# Side-chain replacements in a minibinder against a thioesterase domain-containing protein

The target was a thioesterase domain-containing protein from Saccharomycetales.

Target sequence: MGKHNHRPRLYDFPFTKTIDSRWSDIDRYGHLNNTVYYVLYDALINSYYTAHCGWDPADASQQIGLVVSSATDYFDIVDGFPHPITLGLAVTKLGNSSVEFKIGVFQGAKDQQGIVNSYDTAKAIGKFVHVFVDRSTNKTNPNGLSPNLRNGLVKILKEKPNL

Starting minibinder: MEEELEELEEEFLEHMERQIEFMEEAMERPGGGNVSMVIRLVRDGEVVYESRARVSDFEDREELREFMREVYREALRRLREVLEEEEEEEQ

Backbone model:
């Protein structure tokens, strides 16, 4: 593993999205609720599928991803509502029928020009795994991920994060 | 069905080991006790299986590995049940 205990920065993520946080996302201390991280990861990933993988929720012929695991490392507290949150997404492993994502959670404060600081360090790092099945059969496809999924996911694949 | 599930199990096991490594690496780091994991199966927008773990729940790597493997086995068992229930309930 030779990997440092280094916190990624926003510029390490080829896909990013800034969202408004919601009142329902915070715990009684105003911090982002630990249970919400899974929801944010899922929403970010599905946004990517829709925007870049040709995913259409109305198309029953498409492959569908199951959530099989999500793990989160917390470095700092994330302030929730009313503060915005910026999420970063990268693919760290692309399997025959599966994908592993790395997600960065950033506070996402904007400067006077409305730009999120790309040097911001992650407040939390998540890993999220999807395993894909054909919706009509509920089974993996022997040929693997569909071309649309594979082509979109490859665009954010970080093949040499260690070098 | 059986062959497809075996292929799914092989990929799932690979992801399991990678997630175990993620959690284990945190055990040796100051502050790593706060690292957490959630495993969920979501079907048609509903959570049909969920398990949670935090690195600080475990005294050593062997305890964490044993727990994580049991969780992954439960998740696979639940997945098979959900898929087979749908087939059995068809008219």

All structures and effects on binding described here were computed, and none was tested experimentally.

## 1. Positions 1 and 86

Following replacement of M to E at position 1 and E to Y at position 86, the binder was predicted to bind far more weakly. In the parent, here the starting design, loop residue M1 had rested against target K139, and E86 in helix 2 had hydrogen-bonded to target N138. The new design could not be placed reliably, neither replacement could be singled out, and both were dropped.

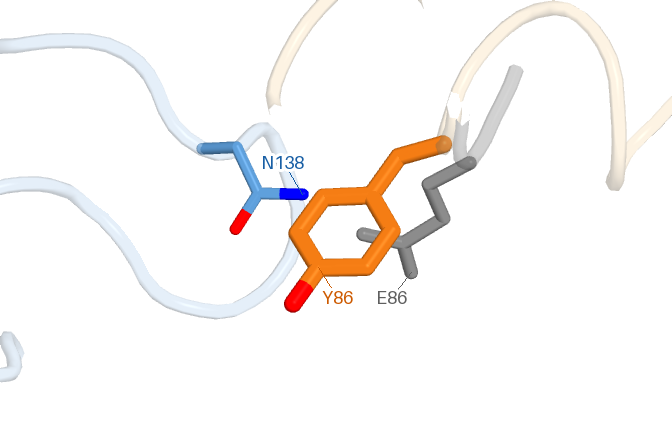
E to Y at position 86 near target N138, overlaid on the parent's pose, with the old side chain gray, the new one orange and target residues blue. Only one of the repeated predictions is pictured each time, with dashes for its possible hydrogen bonds; the text follows the consensus of the predictions, so the two can differ.

## 2. Positions 12, 34, 36 and 42

The design with F to M at position 12, N to G at 34, S to V at 36 and V to I at 42 was expected to bind much less avidly than the parent. F12 in helix 1 had leaned on target V68, while S36 in strand 1 had paired backbones with target T72 and hydrogen-bonded to target Y74. Binder N34 and V42 had made only glancing contacts. Losing the ring or the hydroxyl may have mattered, but there was no dependable pose to consult. The parent stayed.

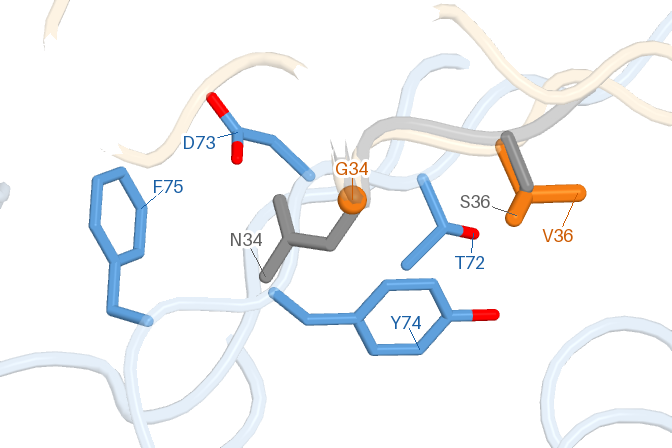
S to V at position 36 and N to G at 34, overlaid on the parent's pose beside target T72 to F75.

## 3. Position 19

For Q to D at position 19, the computed verdict was a gain. This helix 1 residue kept its hydrogen bond to target S69 and added a salt bridge to target K127. The close approach of binder R18 to that lysine also disappeared, although binder Y72 lost its hydrogen bond to target S69. Giving the lysine a negative partner probably accounted for the benefit, and this design became the parent.

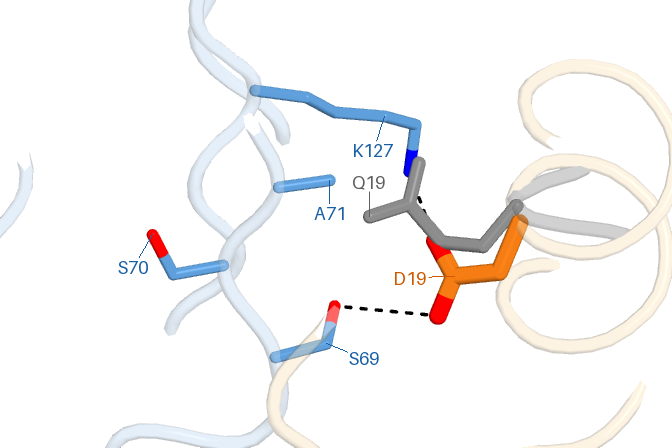
Q to D at position 19, with target S69, S70, A71 and K127.

## 4. Position 87

Replacing E to A at position 87 left predicted binding about as potent as the parent's. The glutamate, in helix 2, had only brushed target N138. Alanine found no lasting contact, while neighboring binder E86 picked up a hydrogen bond to that asparagine. The side chain seemed dispensable, and the parent was retained.

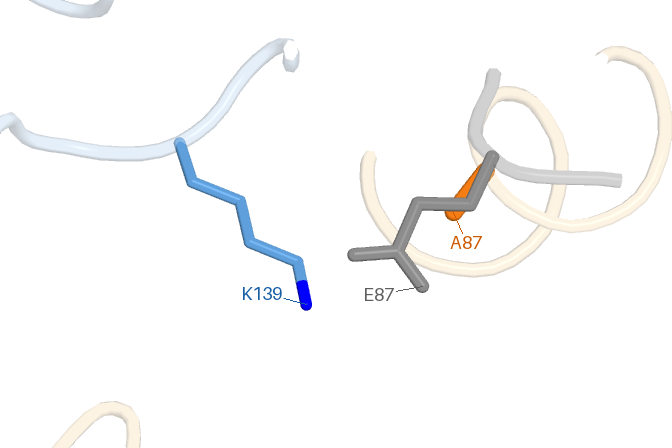
E to A at position 87, with target K139.

## 5. Positions 11, 12, 25 and 28

After E to Y at position 11, F to Y at 12, E to Q at 25 and E to D at 28, all in helix 1, modeled binding was far weaker. Binder E11 had hydrogen-bonded to the backbone of target N96, S97 and S98, and F12 had lain against target V68 and V131. Neither E25 nor E28 of the binder had held a steady contact. A carboxylate suits a cluster of backbone amides in a way tyrosine cannot, so position 11 was a suspect, though the design yielded no trustworthy pose. It was discarded.

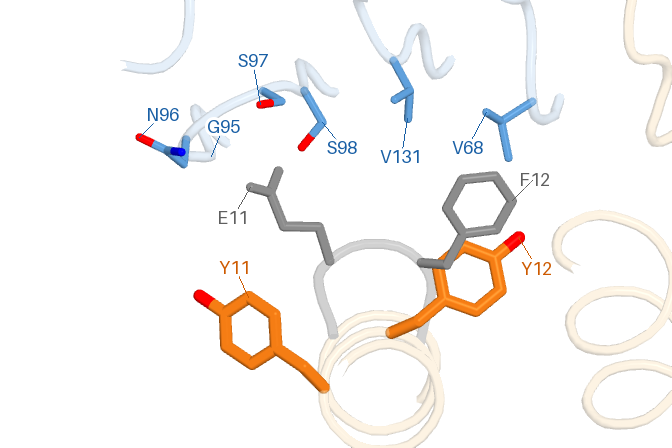
E to Y at position 11 and F to Y at 12, overlaid on the parent's pose near target V68, G95 to S98 and V131.

## 6. Position 86

The design carrying E to M at position 86 was expected to bind more avidly than the parent. Where glutamate had grazed target N138, methionine settled against target R135, plausibly because a flexible nonpolar chain suits the aliphatic stem of arginine. Farther away, binder R29 gained a hydrogen bond to the backbone of target Y74 and binder S36 lost its pairing with target T72, so the effect may not have been purely local. M86 was carried forward.

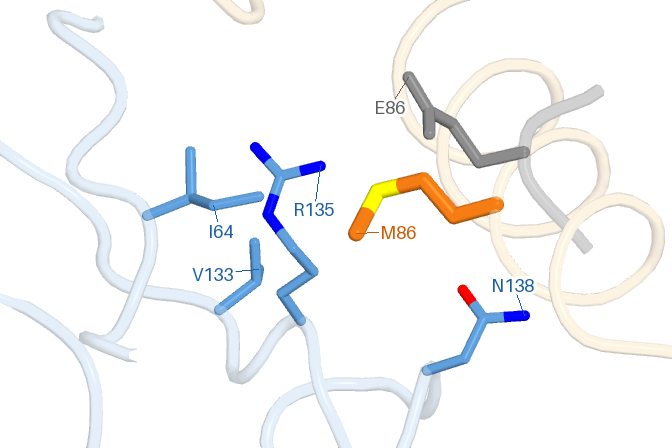
E to M at position 86, with target I64, V133, R135 and N138.

## 7. Positions 28 and 40

Together, E to R at position 28 and R to K at 40 came out as a predicted gain. In helix 1, position 28 gave up a faint contact with target K3, while in strand 1, K40 kept the backbone pairing with target V68. Binder F12 shifted from target V68 to V67, and binder E4 and V38 met target P142 and Y38, respectively. The replaced residues' own contacts did not explain the improvement. Both were kept.

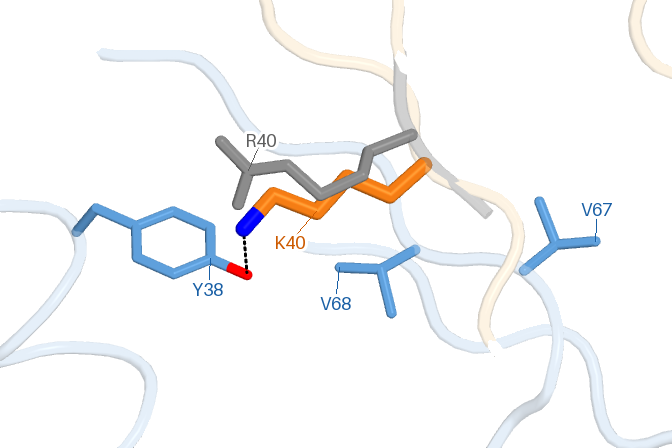
R to K at position 40, with target Y38, V67 and V68.

## 8. Positions 1 and 22

Replacing M to E at position 1 and F to L at 22 made the binder less potent in the model. The F22 ring in helix 1 had covered target A71, T72, D73 and K127, whereas leucine scarcely reached the lysine. Binder R29 also let go of target Y74 and F75. Position 1 lost only a marginal contact with target N138, making the missing ring the likelier cause, although it was not isolated. The parent stood.

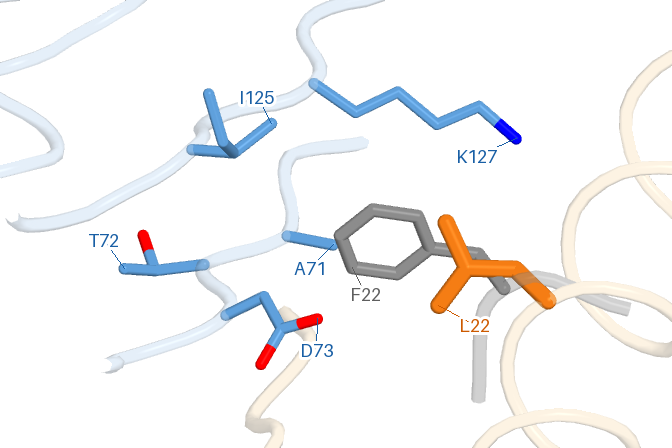
F to L at position 22, with target A71, T72, D73, I125 and K127.

## 9. Position 39

Following I to L at position 39, the binder was predicted to bind about as strongly as before. Isoleucine in strand 1 had skimmed target V68 and S69. Leucine sat more fully against the serine, but binder M86 lost its contact with target R135. These small changes may have offset each other, and the parent was unchanged.

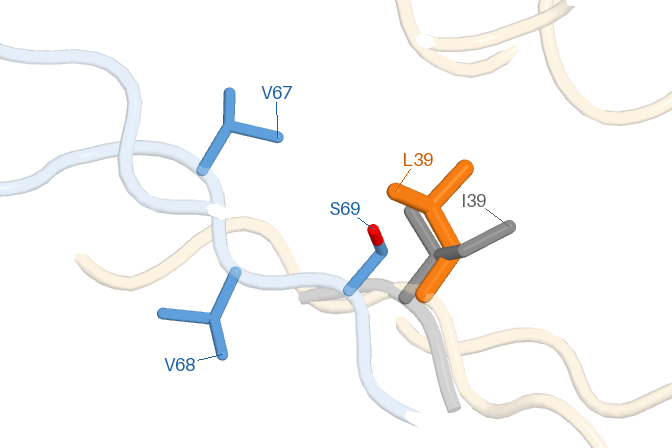
I to L at position 39, with target V67, V68 and S69.

## 10. Position 4

The design with E to L at position 4 was expected to bind less avidly than the parent. Both side chains touched target P142 from helix 1, so the local contacts offered no explanation. Elsewhere, binder F22 lost target T72 and binder R29 lost its hydrogen bond to target Y74, perhaps reflecting a small shift of the helix. E4 was retained.

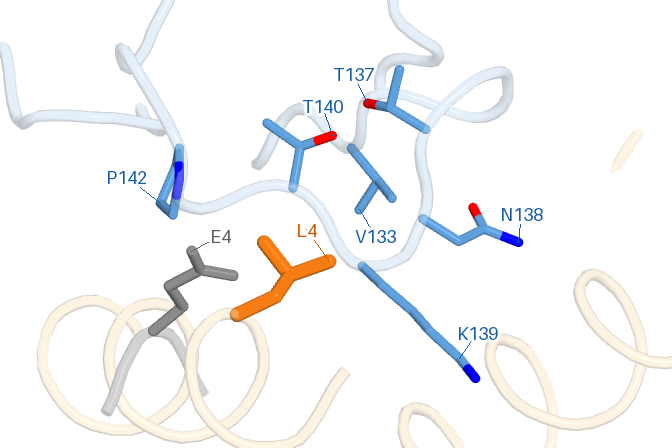
E to L at position 4, with target V133, T137 to T140 and P142.

## 11. Positions 18 and 19

For R to H at position 18 with D to F at 19, the computed verdict was a large loss. In the parent, these helix 1 neighbors had formed salt bridges, R18 to target E100 and D19 to target K127, and D19 had also hydrogen-bonded to target S69. No reliable complex emerged. Phenylalanine and a mostly neutral histidine would presumably leave both target charges without these partners. Neither replacement was kept.

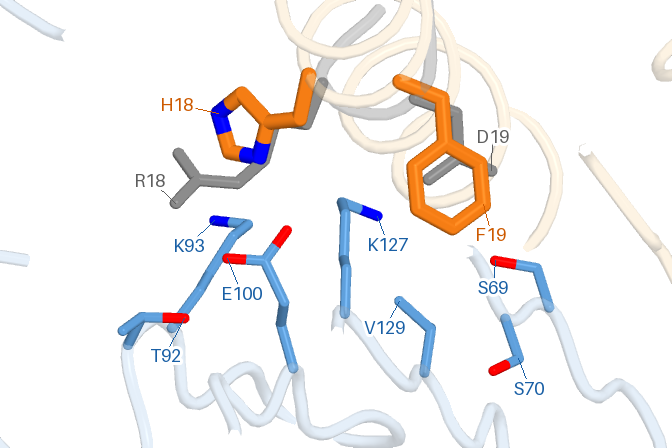
R to H at position 18 and D to F at 19, overlaid on the parent's pose near target S69, K93, E100 and K127.

## 12. Position 19

Replacing D to E at position 19 rendered the binder far less potent by prediction. Glutamate still hydrogen-bonded to target S69 and bridged to target K127, so those contacts did not explain the size of the drop. Binder M86 moved from target R135 to N138, among other rearrangements. Since aspartate also outperformed glutamine, which is as long as glutamate, the site may favor a short side chain. D19 stayed.

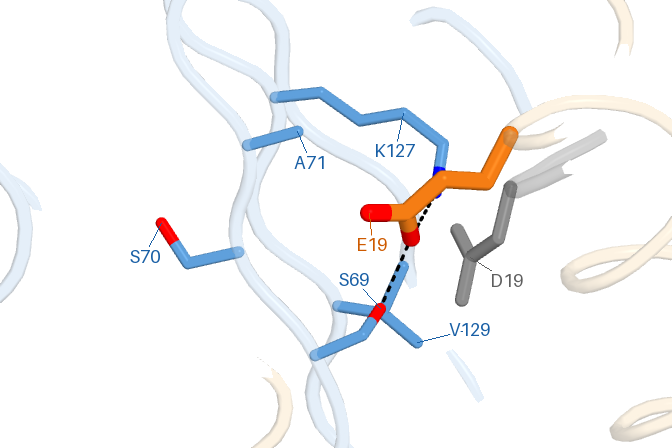
D to E at position 19, with target S69, S70, A71, K127 and V129.

## 13. Positions 35, 37, 38 and 39

After V to A at position 35, M to F at 37, V to M at 38 and I to L at 39, modeled binding was stronger. In the binder's loop, A35 kept target D73 but lost T72. Along strand 1, F37 only grazed target S69 to A71, where methionine had rested on A71. Binder M38 preserved both the contact with target Y38 and the backbone pairing with target S70, and L39 lay against target S69.

The clearer additions were in helix 1, where F22 reached target H4 and I125, and E25 reached target G2. The benefit may thus have been indirect. L39 alone had been neutral, and no single replacement could take the credit. All four entered the parent.

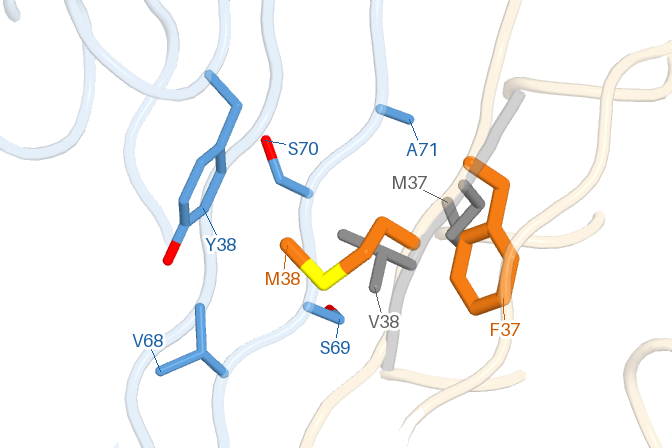
V to M at position 38 and M to F at 37, with target Y38 and V68 to A71.

## 14. Positions 22 and 37

The design with F to Y at both positions 22 and 37 was expected to bind less avidly than the parent. Binder Y22 gained hydrogen bonds to the backbone of target D73 and I125 but no longer packed against H4 or I125, while binder Y37 remained peripheral. Binder E25 also lost its contact with target G2 and its hydrogen bonds to K3 and H4. The new bonds apparently did not repay the looser hold on the target's N-terminus, and both phenylalanines were retained.

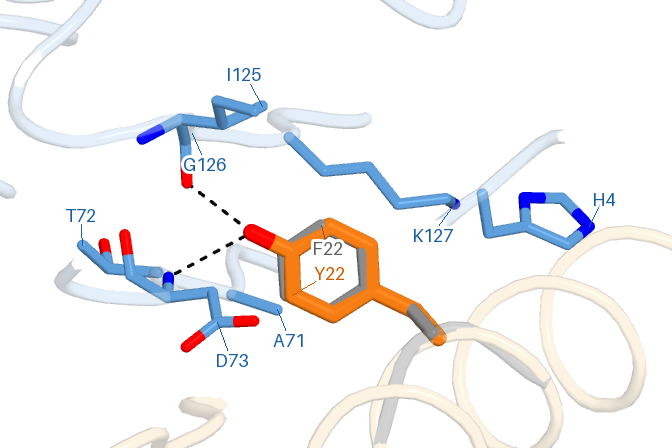
F to Y at position 22, with target H4, A71 to D73 and I125 to K127.

## 15. Positions 4 and 25

For E to D at both positions 4 and 25, the prediction was roughly neutral. Binder position 4 traded target N141 for T140. Binder E25 had hydrogen-bonded to the backbone of target K3, H4 and N5, whereas the shorter D25 hardly reached N5, and binder F22 lost target H4. This suggested that the N-terminal contacts were worth little, weakening them as an explanation for the two preceding results. The parent was kept.

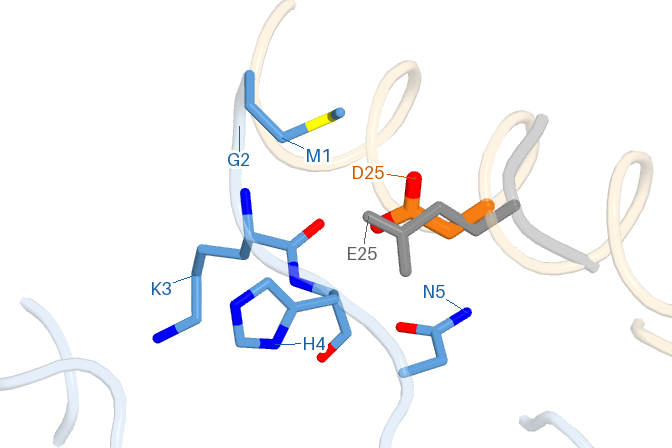
E to D at position 25, with target M1 to N5.

## The resulting design and what the predictions favored

Design 13 was the best overall and was predicted to bind far better than the start. It carried D19, R28, A35, F37, M38, L39, K40 and M86.

Final sequence: MEEELEELEEEFLEHMERDIEFMEEAMRRPGGGNASFMLKLVRDGEVVYESRARVSDFEDREELREFMREVYREALRRLREVLEEMEEEEQ

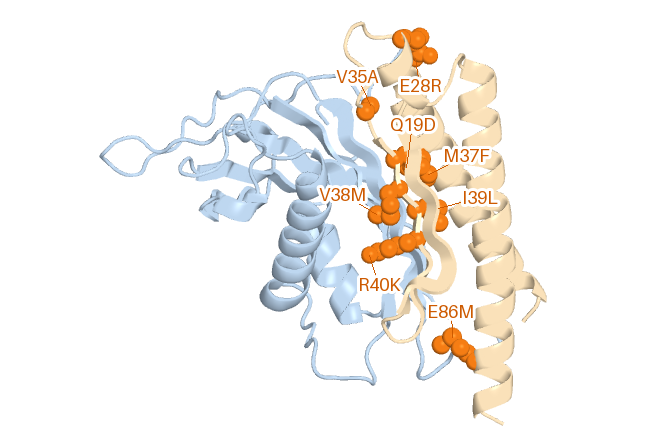
The final complex, with the target pale blue, the binder pale orange and side chains that differ from the start as orange spheres.

The predictions favored a binder whose strand paired through positions 36, 38, 40 and 42 with target T72, S70, V68 and L66, and whose first helix matched the target's polar groups. On that helix, E11 engaged the backbone of target N96 to S98, H15 bonded to target S98, and E14, R18 and D19 met target K93, E100 and K127. Of these, only position 19 was varied alone, and it favored a short acid. Packing came from phenylalanines at binder positions 12 and 22, and from methionine at 86 against target R135.

The predictions argued against glutamine or glutamate at binder position 19 and leucine at 4. With less certainty, because the replacements came in groups, they also disfavored leucine or tyrosine at 22, replacing F12, and removing the charges at 11 and 18.